# A nanobody against a Cytophagales 5-formyltetrahydrofolate cyclo-ligase

The target was a 5-formyltetrahydrofolate cyclo-ligase, an enzyme of folate metabolism, from Cytophagales. The sequence used may represent one domain of the protein.

Target sequence: MNKSALRKAYLEKRLLLTDDEVAVKSKAIKELLFSRLMMHRYDRVHCYLPVKERNEVDTSYILDTLHADFPVSVYVPKIEPDGILTHHLYEKDTPLELNRWNVPEPVNEGVSSEAFFKTEDDILVIAPLLAYDKSGNRIGYGKGYYDRFLSLKTENTLIVGLSFFEPEEHIPDAEETDVPLDYVFTAGRIWGF

Starting nanobody (VHH): QVQLQESGGGLVQAGGSLRLSCAASGTTFSNQLTGWYRQAPGKERELVAGIGASGDILYADSVKGRFTISRDNAKNTVYLQMNSLKPEDTAVYYCAVYKIDYDSDYYVYIYWGQGTQVTVSS

Backbone model:
């Protein structure tokens, strides 16, 4: 099955989850993440805001825990019109606006991917995905935003994914320029690559 | 305007069978993600079965081997064949169709039927 077919299949499978299933599984993913990562060792945590209509893992449980319990700097992405990510410091009171798709976006000024990675800081990146394999390859929404962003990562960067599902054995069509995940957290298990 | 009409619910004794139908107007079931959901009194709505655009099928663990989802593109209808019914299958059953716009940042529309009652007596 090629990447396009996998994107459609995994999005469809995810969309069939009910709101309760998403909430229960997302809480379990958050609990496993914080029990297995020493979160206070990171200076920066980059995490996406969840898109509810896509039934993404509800990262609000992760973001709320970071704000309540950890002195880390939290960043969220915004997709600019040219397909480039900007990265925005996200605090408890950071104002958000809904875009035309009812997706919350930060209204504060962000930084480029280059500026974000120009640091000696320890960085955790929580990357979105639809599917992944046993080698740490991921399938996103097909625009390459995170591959371009993560191409600039430092040696002090850990890249993790979150998923409701187990990995594929092998994703065909993997590119040399694709940036693999270090781990994926599911509701009951951690996958390492 | 998308409209979904469920039919085929009713009262049946435990061990019996029912076949639910969902007919669509204003859209087609071909190439569309479709699901059957149920909601028992005092419980949250749960997935029963789904059929994807390419025909991939998913069942809830509680109904595997007893229920069968199918799609008839010529009749623009999705079915749920329910065999070996149990009292715990008693619920309102809902048909849903998902329209996914992959070109508009993966925007999803969900259309629901009105529901059909299934009651399984012991």
């Amino acid at each position: 099955m090629n990447k396009s077919a996998l994107r459609k299949a995994y999005l469809e499978k995810r969309l069939l989850l009910t709101d309760d299933e998403v909430a229960v599984k997302s809480k379990a993913i958050k609990e496993l993440l914080f029990s297995r990562l020493m979160m206070h060792r990171y200076d920066r945590v980059h995490c996406y805001l969840p898109v509810k209509e896509r039934n993404e893992v509800d990262t609000s449980y992760i973001l709320d825990t970071l704000h309540a319990d950890f002195p880390v700097s939290v960043y969220v992405p915004k997709i600019e019109p040219d397909g480039i990510l900007t990265h925005h410091l996200y605090e408890k009171d950071t104002p958000l606006e809904l875009n035309r798709w009812n997706v919350p976006e930060p209204v504060n000024e962000g930084v480029s991917s280059e500026a974000f990675f120009k640091t000696e800081d320890d960085i955790l990146v929580i990357a979105p995905l639809l599917a992944y394999d046993k080698s740490g390859n991921r399938i996103g929404y097909g625009k390459g935003y995170y591959d371009r962003f993560l191409s600039l990562k430092t040696e002090n960067t850990l890249i993790v994914g979150l998923s409701f599902f187990e990995p594929e054995e092998h994703i065909p069509d993997a590119e040399e320029t694709d940036v693999p995940l270090d781990y994926v957290f599911t509701a009951g298990r951690i996958w390492g690559f | 305007q998308v409209q979904l009409q469920e039919s085929g619910g009713g009262l049946v004794q435990a061990g019996g069978s029912l076949r639910l139908s969902c007919a669509a107007s204003g859209t087609t079931f071909s190439n569309q993600l479709t699901g059957w959901y149920r909601q028992a009194p005092g419980k949250e709505r749960e997935l029963v079965a789904g059929i994807g655009a390419s025909g991939d099928i998913l069942y809830a663990d509680s109904v595997k081997g007893r229920f069968t989802i199918s799609r008839d593109n010529a009749k623009n209808t999705v079915y749920l064949q329910m065999n070996s019914l149990k009292p715990e299958d008693t619920a309102v059953y809902y048909c849903a169709v998902y329209k996914i716009d992959y070109d508009s940042d993966y925007y999803v529309y969900i259309y629901w039927g009105q529901g059909t009652q299934v009651t399984v007596s012991s």

The site combined an N-terminal helix with nearby loops. The helix presented the nonpolar Leu11, Leu15 and Leu16 beside the charged Lys8 and Glu12, while the loops supplied Arg54, Trp101 and Tyr141. The starting nanobody met the helix with its framework and all three CDR loops, and reached the target's loops with CDR3. Numbering runs sequentially along each chain and follows no antibody scheme.

Every structure and binding effect described here was computed, and none was measured. Each trial mutated the baseline, meaning the best design up to that point, and was compared with it.

## The face of the N-terminal helix

Trial 1, p.Leu33Asn+p.Ala53Lys+p.Tyr102Arg+p.Tyr107Val, was predicted to be strongly deleterious. In the baseline, Leu33 of CDR1 lay against target Glu12, Leu15 and Leu16, and the backbone of Ala53 in CDR2 hydrogen-bonded to Glu12. In CDR3, Tyr102 and Tyr107 rested on target Lys8 and Trp101, respectively. The variant had no reliable bound pose. A polar asparagine probably suited the leucine patch poorly, though any of the mutations could have contributed.

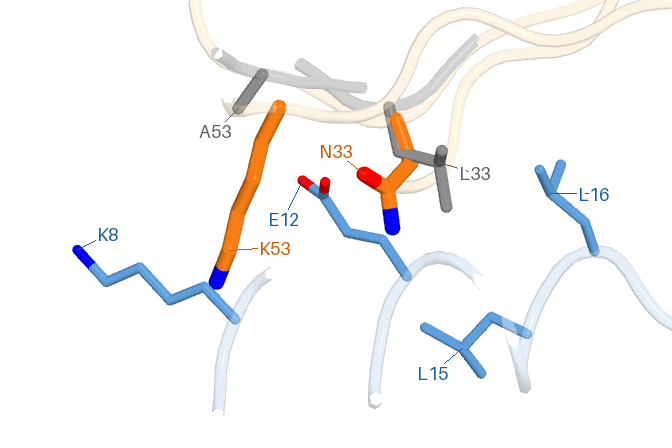
Mutations p.Leu33Asn and p.Ala53Lys, laid onto the earlier design's pose near target Lys8, Glu12, Leu15 and Leu16, with old side chains gray, new ones orange and target residues blue. The close-ups each come from a single predicted structure, whose polar contacts are dashed; a bond that most other predictions lack is treated as absent in the text.

In trial 2, p.Thr34Glu+p.Gly50Asn+p.Tyr98Asn+p.Ser104Gly was predicted to be highly deleterious. Thr34 in CDR1 and Gly50 in CDR2 had only grazed target Leu16. In CDR3, Tyr98 had covered target Leu15 and Leu16, and Ser104 had touched target Trp101. No dependable complex emerged, perhaps because an aromatic cover was removed while polar groups were added near the leucines.

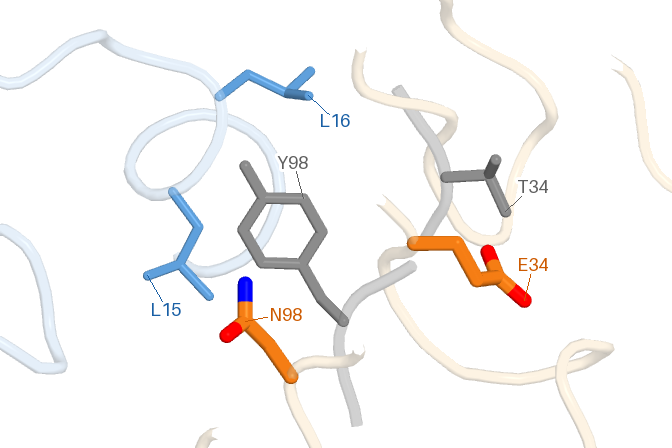
Mutations p.Tyr98Asn and p.Thr34Glu beside target Leu15 and Leu16.

Trial 3 tested p.Tyr102Asp alone, and the prediction was strongly deleterious. The tyrosine had lain along target Lys8, and with aspartate the nanobody could not be placed with confidence. An acid might seem a natural partner for lysine, but target Glu12 sat one helical turn away and may have repelled it.

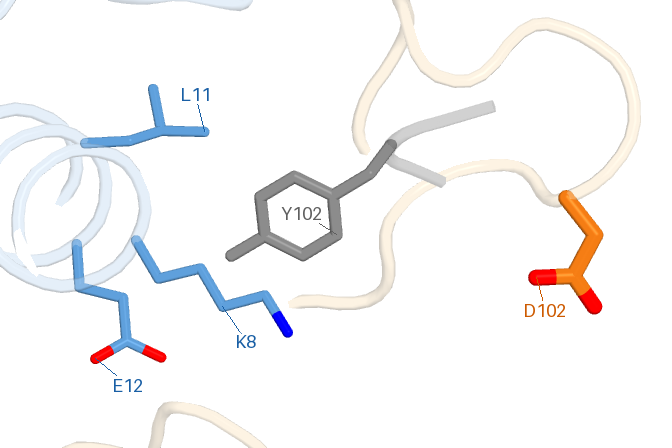
Mutation p.Tyr102Asp, laid onto the earlier design's pose near target Lys8, Leu11 and Glu12.

The single mutation of trial 4, p.Ala53Val, was predicted to be severely deleterious. Ala53 had bonded to target Glu12 through its backbone, whereas the valine variant found no convincing pose. Valine branches close to the main chain, so it may have crowded that hydrogen bond or strained the CDR2 turn.

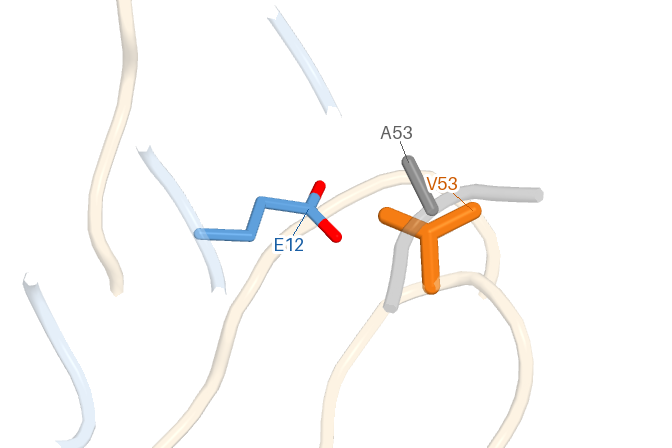
Mutation p.Ala53Val beside target Glu12.

For p.Leu33Phe, in trial 5, the predicted effect was strongly deleterious. Leucine had fitted among target Glu12, Leu15 and Leu16, but phenylalanine left the binding mode unresolved. Both side chains are hydrophobic, which suggested that size and shape mattered here and that a rigid ring fitted badly.

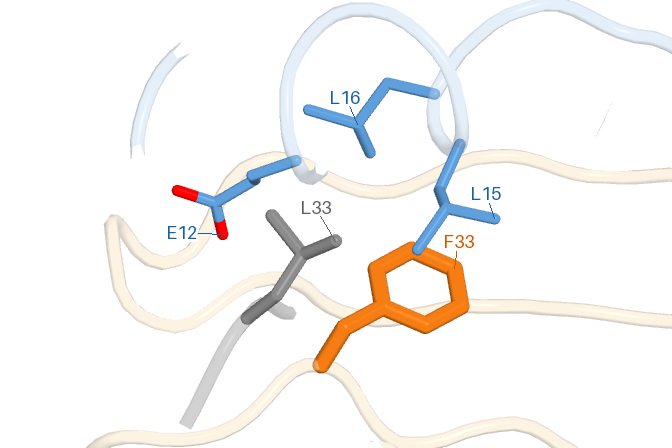
Mutation p.Leu33Phe with target Glu12, Leu15 and Leu16.

Trial 6 combined p.Phe29Val+p.Leu33Val+p.Gly52Phe+p.Asp105Gly and was predicted to be highly deleterious. Phe29 in CDR1 had made no lasting target contact, Leu33 had sat against the helix, and Gly52 in CDR2 had skimmed target Glu12. Asp105 in CDR3 had held target Arg54 by a salt bridge and a backbone hydrogen bond while touching Trp101. Without a trustworthy pose for the variant, these effects could not be separated.

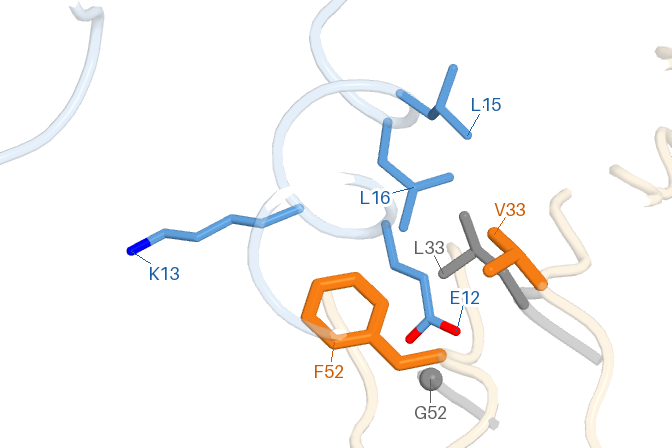
Mutations p.Leu33Val and p.Gly52Phe near target Glu12, Lys13, Leu15 and Leu16.

In trial 7, p.Tyr102Glu was predicted to be strongly deleterious. The ring that had rested on target Lys8 was gone, and no credible complex formed. Glutamate's extra reach did no better than aspartate, consistent with negative charge being unwelcome near target Glu12.

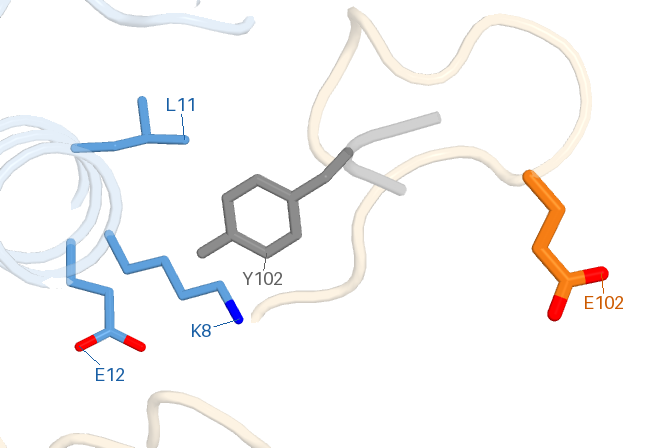
Mutation p.Tyr102Glu, laid onto the earlier design's pose near target Lys8, Leu11 and Glu12.

## CDR3 between the helix and the target's loops

Trial 8, p.Leu33Ile+p.Gly35Thr+p.Asp105Glu+p.Tyr106Phe, was predicted to be severely deleterious. Ile33 retained target Glu12 and Leu15 but missed Leu16, and Thr35 in CDR1 lost the glycine's faint contact with Leu16. Glu105 kept the backbone bond to target Arg54 and the contact with Trp101, but traded the salt bridge for packing and a hydrogen bond with Tyr145. Phe106 in CDR3 still touched target Tyr141 and reached Arg7, yet left Leu11 and Arg54 and no longer bonded to the Tyr141 backbone.

The framework shifted as well. Tyr37 lost its hydrogen bond to the target Leu16 backbone and its contact with Thr18, while Leu47 moved from target Leu16 to Thr18. The broad retreat from Leu16 and the missing Tyr106 hydroxyl were both plausible causes.

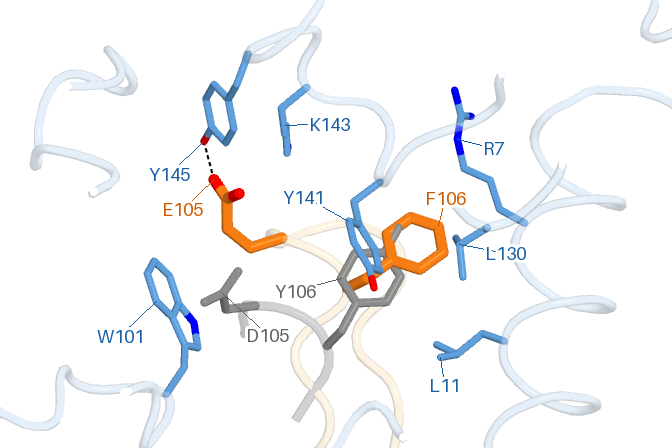
Mutations p.Tyr106Phe and p.Asp105Glu among target residues including Arg7, Leu11, Trp101, Tyr141 and Tyr145.

Trial 9, p.Ile110Lys, was predicted to be beneficial and became the baseline. Neither isoleucine nor lysine at this CDR3 position touched the target consistently, so direct contacts did not explain the gain. A charged side chain may simply have suited an exposed position better.

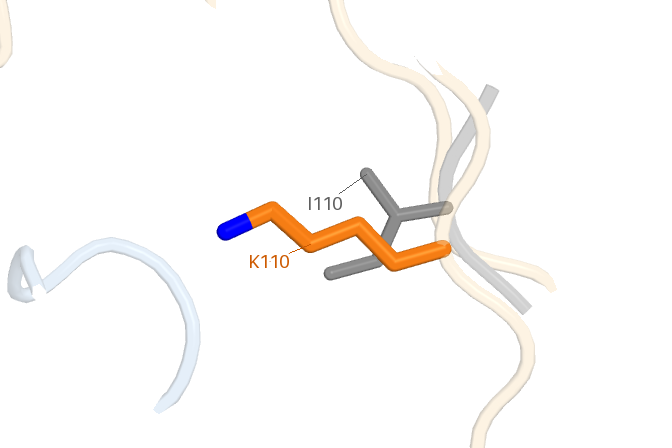
Mutation p.Ile110Lys, with no target residue close enough to be drawn.

On the Lys110 baseline, trial 10 introduced p.Leu33Val+p.Tyr98Asn+p.Ile100Pro+p.Tyr107Phe, with a strongly deleterious predicted effect. Leu33, Tyr98 and Ile100 of CDR3 had together surrounded target Leu15. Tyr98 had also bonded to its backbone, Ile100 had reached target Leu11, and Tyr107 had leaned on target Trp101. The variant could not be positioned reliably. Shrinking the nonpolar cover probably hurt, and proline may have distorted CDR3.

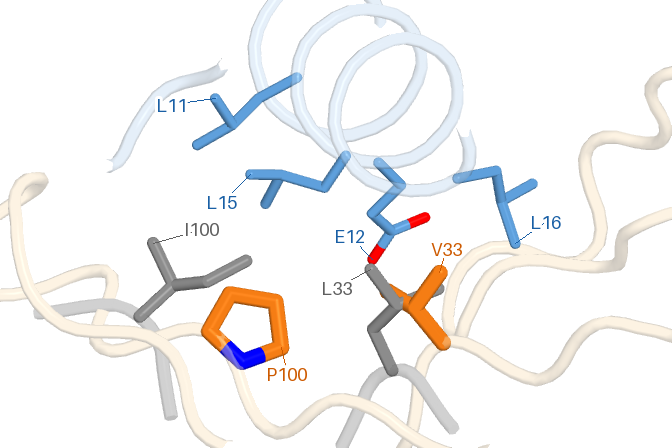
Mutations p.Leu33Val and p.Ile100Pro near target Leu11, Glu12, Leu15 and Leu16.

In trial 11, p.Leu33Asp+p.Gly52Ala+p.Tyr102Trp+p.Ser104Asp was predicted to be highly deleterious. Leu33 had contacted the leucine patch and Tyr102 had met target Lys8, while Gly52 and Ser104 had only brushed target Glu12 and Trp101, respectively. No well-defined complex resulted. Asp33 was a likely culprit, since it would put a negative charge beside both Glu12 and the leucines, but it was not tested alone.

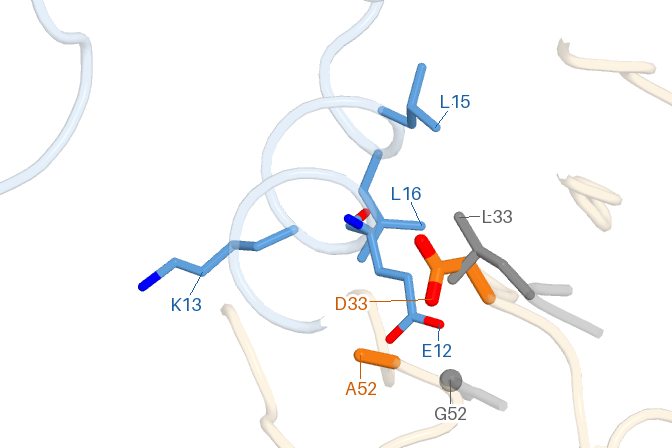
Mutations p.Leu33Asp and p.Gly52Ala near target Glu12, Lys13, Leu15 and Leu16.

The prediction for trial 12, p.Leu33Tyr+p.Tyr98Phe+p.Asp105His+p.Tyr107Ala, was strongly deleterious. The mutations removed the Tyr98 hydroxyl near target Leu15, the Asp105 charge beside target Arg54 and the Tyr107 ring on target Trp101, and the bound pose became uncertain. They also put a ring at binder position 33, which had been enough to unsettle the complex in trial 5.

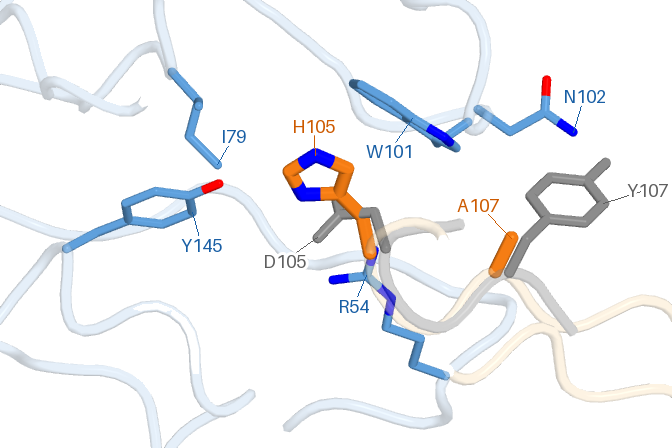
Mutations p.Asp105His and p.Tyr107Ala near target residues including Arg54, Trp101 and Asn102.

Trial 13, p.Gly52Glu+p.Tyr102Lys+p.Asp105Phe+p.Tyr107Phe, was predicted to be neutral, and the baseline stood. Glu52 made contact with target Glu12 at the price of bringing like charges together, and Lys102 let go of target Lys8. Phe105 gave up the salt bridge but kept the backbone bond to target Arg54, spreading across Arg54, Ile79, Trp101, Lys143 and Tyr145. Phe107 touched target Asn102 as well as Trp101.

Elsewhere, Tyr106 gained a backbone bond to target Arg54 and lost its bond to Tyr141, and Tyr98 lost its bond to target Leu15. Gains and losses may have cancelled. In this combination, neither the salt bridge nor a ring at binder position 102 was essential.

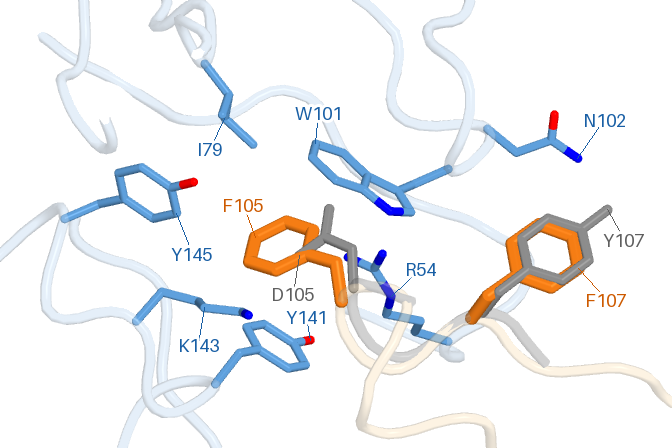
Mutations p.Asp105Phe and p.Tyr107Phe among target residues including Arg54, Ile79, Trp101, Asn102 and Tyr145.

## CDR2 and the surroundings of target Glu12

In trial 14, p.Gly52Phe was predicted to be beneficial and was carried forward. Glycine had hardly reached target Glu12, whereas the ring lay across Ala9, Glu12, Lys13 and Leu16. It probably filled vacant space, covering the leucine and the hydrocarbon stems of the charged residues. The same mutation had been part of trial 6, showing how a group can mask a useful change.

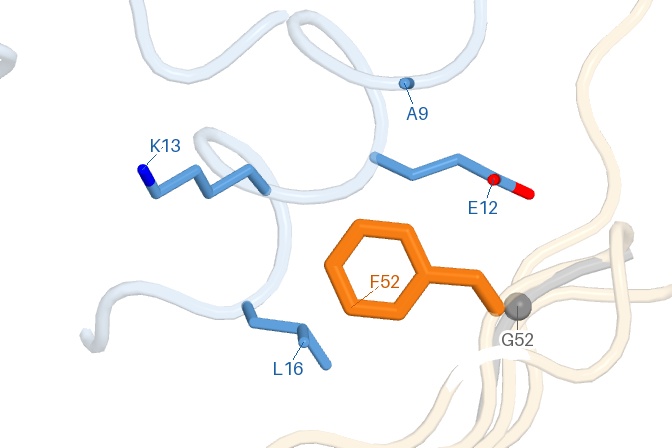
Mutation p.Gly52Phe with target Ala9, Glu12, Lys13 and Leu16.

Trial 15 added p.Thr34Ala+p.Ala53Ser+p.Tyr98Phe+p.Asp105Gly, a set that was predicted to be beneficial and entered the baseline whole. Ala34 stayed marginal to target Leu16, and Phe98 remained on target Leu15. Ser53 kept the backbone bond to target Glu12 and added a side-chain hydrogen bond, apparently being small enough to fit where valine had not. Gly105 retained the backbone bond to target Arg54 while shedding the salt bridge and the Trp101 contact.

Nearby in CDR3, Val108 now touched target Arg54, and Lys110 bonded to the backbone of target Glu53. Glycine may have let the loop settle differently, but no single mutation could be credited.

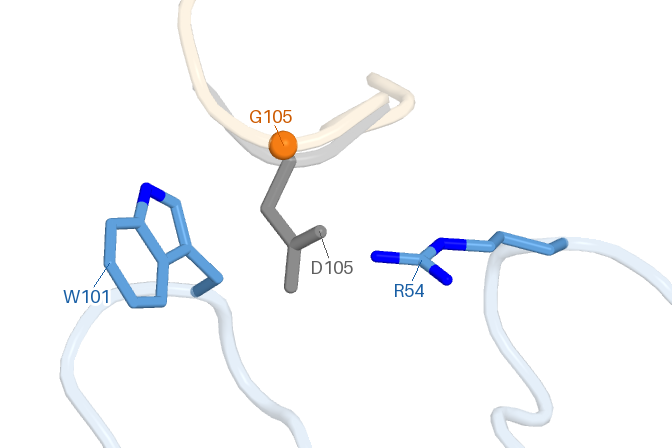
Mutation p.Asp105Gly near target Arg54 and Trp101.

## The CDR3 tip and target Trp101

Trial 16, p.Leu33Met+p.Tyr102Phe+p.Ser104Arg+p.Tyr107Phe, was predicted to be deleterious. Met33 preserved the contacts with target Glu12, Leu15 and Leu16, Phe102 stayed on target Lys8, and Ser53 gained a hydrogen bond to Lys8. However, Arg104 merely leaned on target Trp101 where serine had made a backbone hydrogen bond, and Phe107 kept Trp101 but lost target Asn102. Those losses may have contributed, as may methionine's greater flexibility.

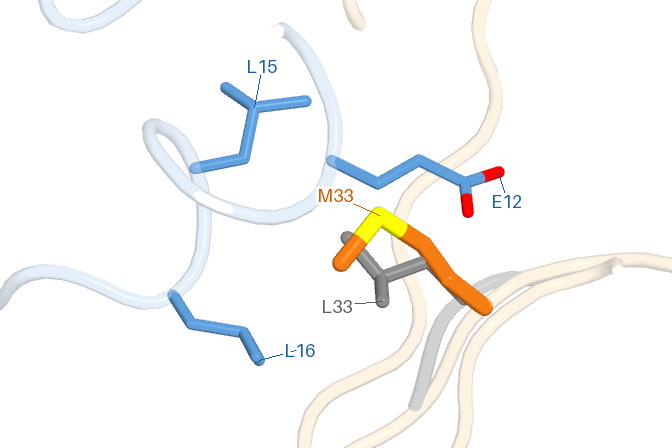
Mutation p.Leu33Met with target Glu12, Leu15 and Leu16.

The lone mutation in trial 17, p.Ser104Asn, was predicted to be neutral and was not kept. The backbone hydrogen bond to target Trp101 gave way to a glancing contact. That bond therefore seemed to add little, and its loss alone was unlikely to explain trial 16.

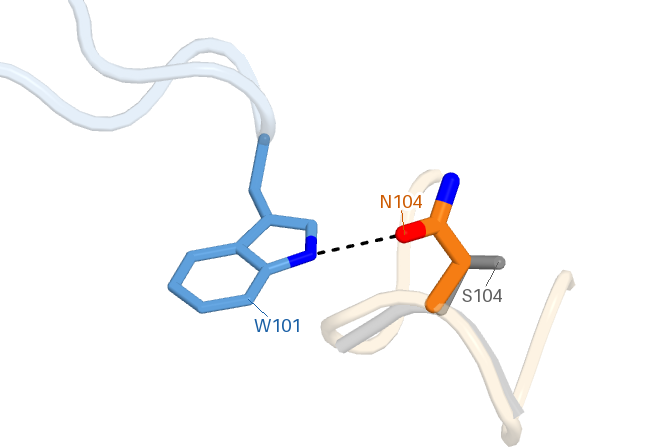
Mutation p.Ser104Asn beside target Trp101.

For trial 18, p.Leu33Pro+p.Ser53Gly+p.Gly105Arg+p.Lys110Ile, the predicted outcome was deleterious. Pro33 touched target Glu12 but neither leucine, and Gly53 kept only the backbone bond to Glu12. Arg105 maintained the backbone bond to target Arg54 and reached Ile79 and Trp101. Ile110 abandoned the lysine's hydrogen bonds to target Asn55 and the backbones of Lys52 and Glu53, and Val108 left target Arg54.

Phe52 gained contact with target Ala9, Phe98 reached target Leu16, and Tyr102 bonded to target Glu12, but these additions evidently did not compensate. The result agreed with the preference for Lys110 seen in trial 9, although that reversal was not isolated here.

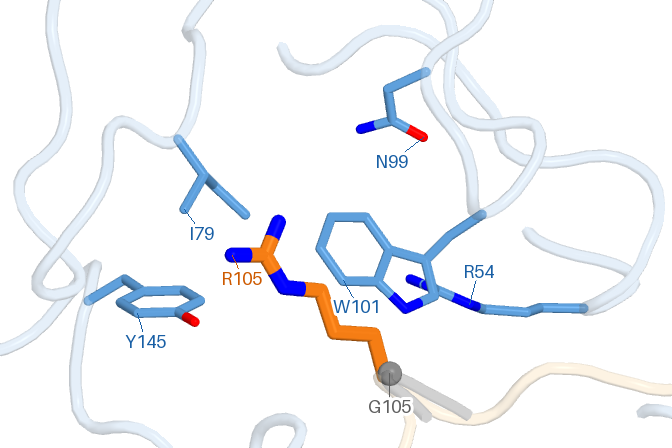
Mutation p.Gly105Arg among target Arg54, Ile79, Asn99, Trp101 and Tyr145.

## The assembled interface

The best design came from trial 15 and carried p.Thr34Ala+p.Gly52Phe+p.Ala53Ser+p.Tyr98Phe+p.Asp105Gly+p.Ile110Lys. It was predicted to be a large improvement over the start, with a confidently modelled interface.

Final nanobody: QVQLQESGGGLVQAGGSLRLSCAASGTTFSNQLAGWYRQAPGKERELVAGIFSSGDILYADSVKGRFTISRDNAKNTVYLQMNSLKPEDTAVYYCAVFKIDYDSGYYVYKYWGQGTQVTVSS

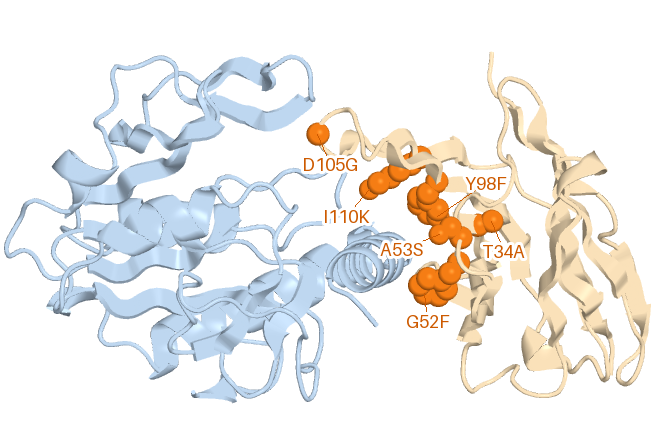
The whole final complex, with the target pale blue, the binder pale orange and side chains that differ from the start as orange spheres.

Along the helix, the predictions favored a closely fitted nonpolar cover for target Leu11, Leu15 and Leu16. Binder Leu33, Phe98, Ile100 and Val108 supplied it, with framework Leu47 and Tyr37 at the Leu16 end. They also favored an aromatic ring at binder position 52 and a small residue at 53, where serine could hydrogen-bond to target Glu12. Tyr102 served as a partner for target Lys8.

At the target's loops, the favored design used the backbones of binder Gly105 and Tyr106 to hold Arg54, with no need for a salt bridge. The Tyr106 side chain linked target Leu11 and Tyr141, and Tyr107 covered target Trp101 and Asn102. Lysine was preferred at binder position 110, where it could donate hydrogen bonds to the loop from target Lys52 to Asn55. Binder position 104 accepted serine or asparagine.

The clearest changes to avoid, according to the predictions, were phenylalanine at binder position 33, valine at 53 and either acid at 102. Every variant that replaced Leu33 fared worse, mostly alongside other mutations, so the predictions favored keeping that leucine and building around it.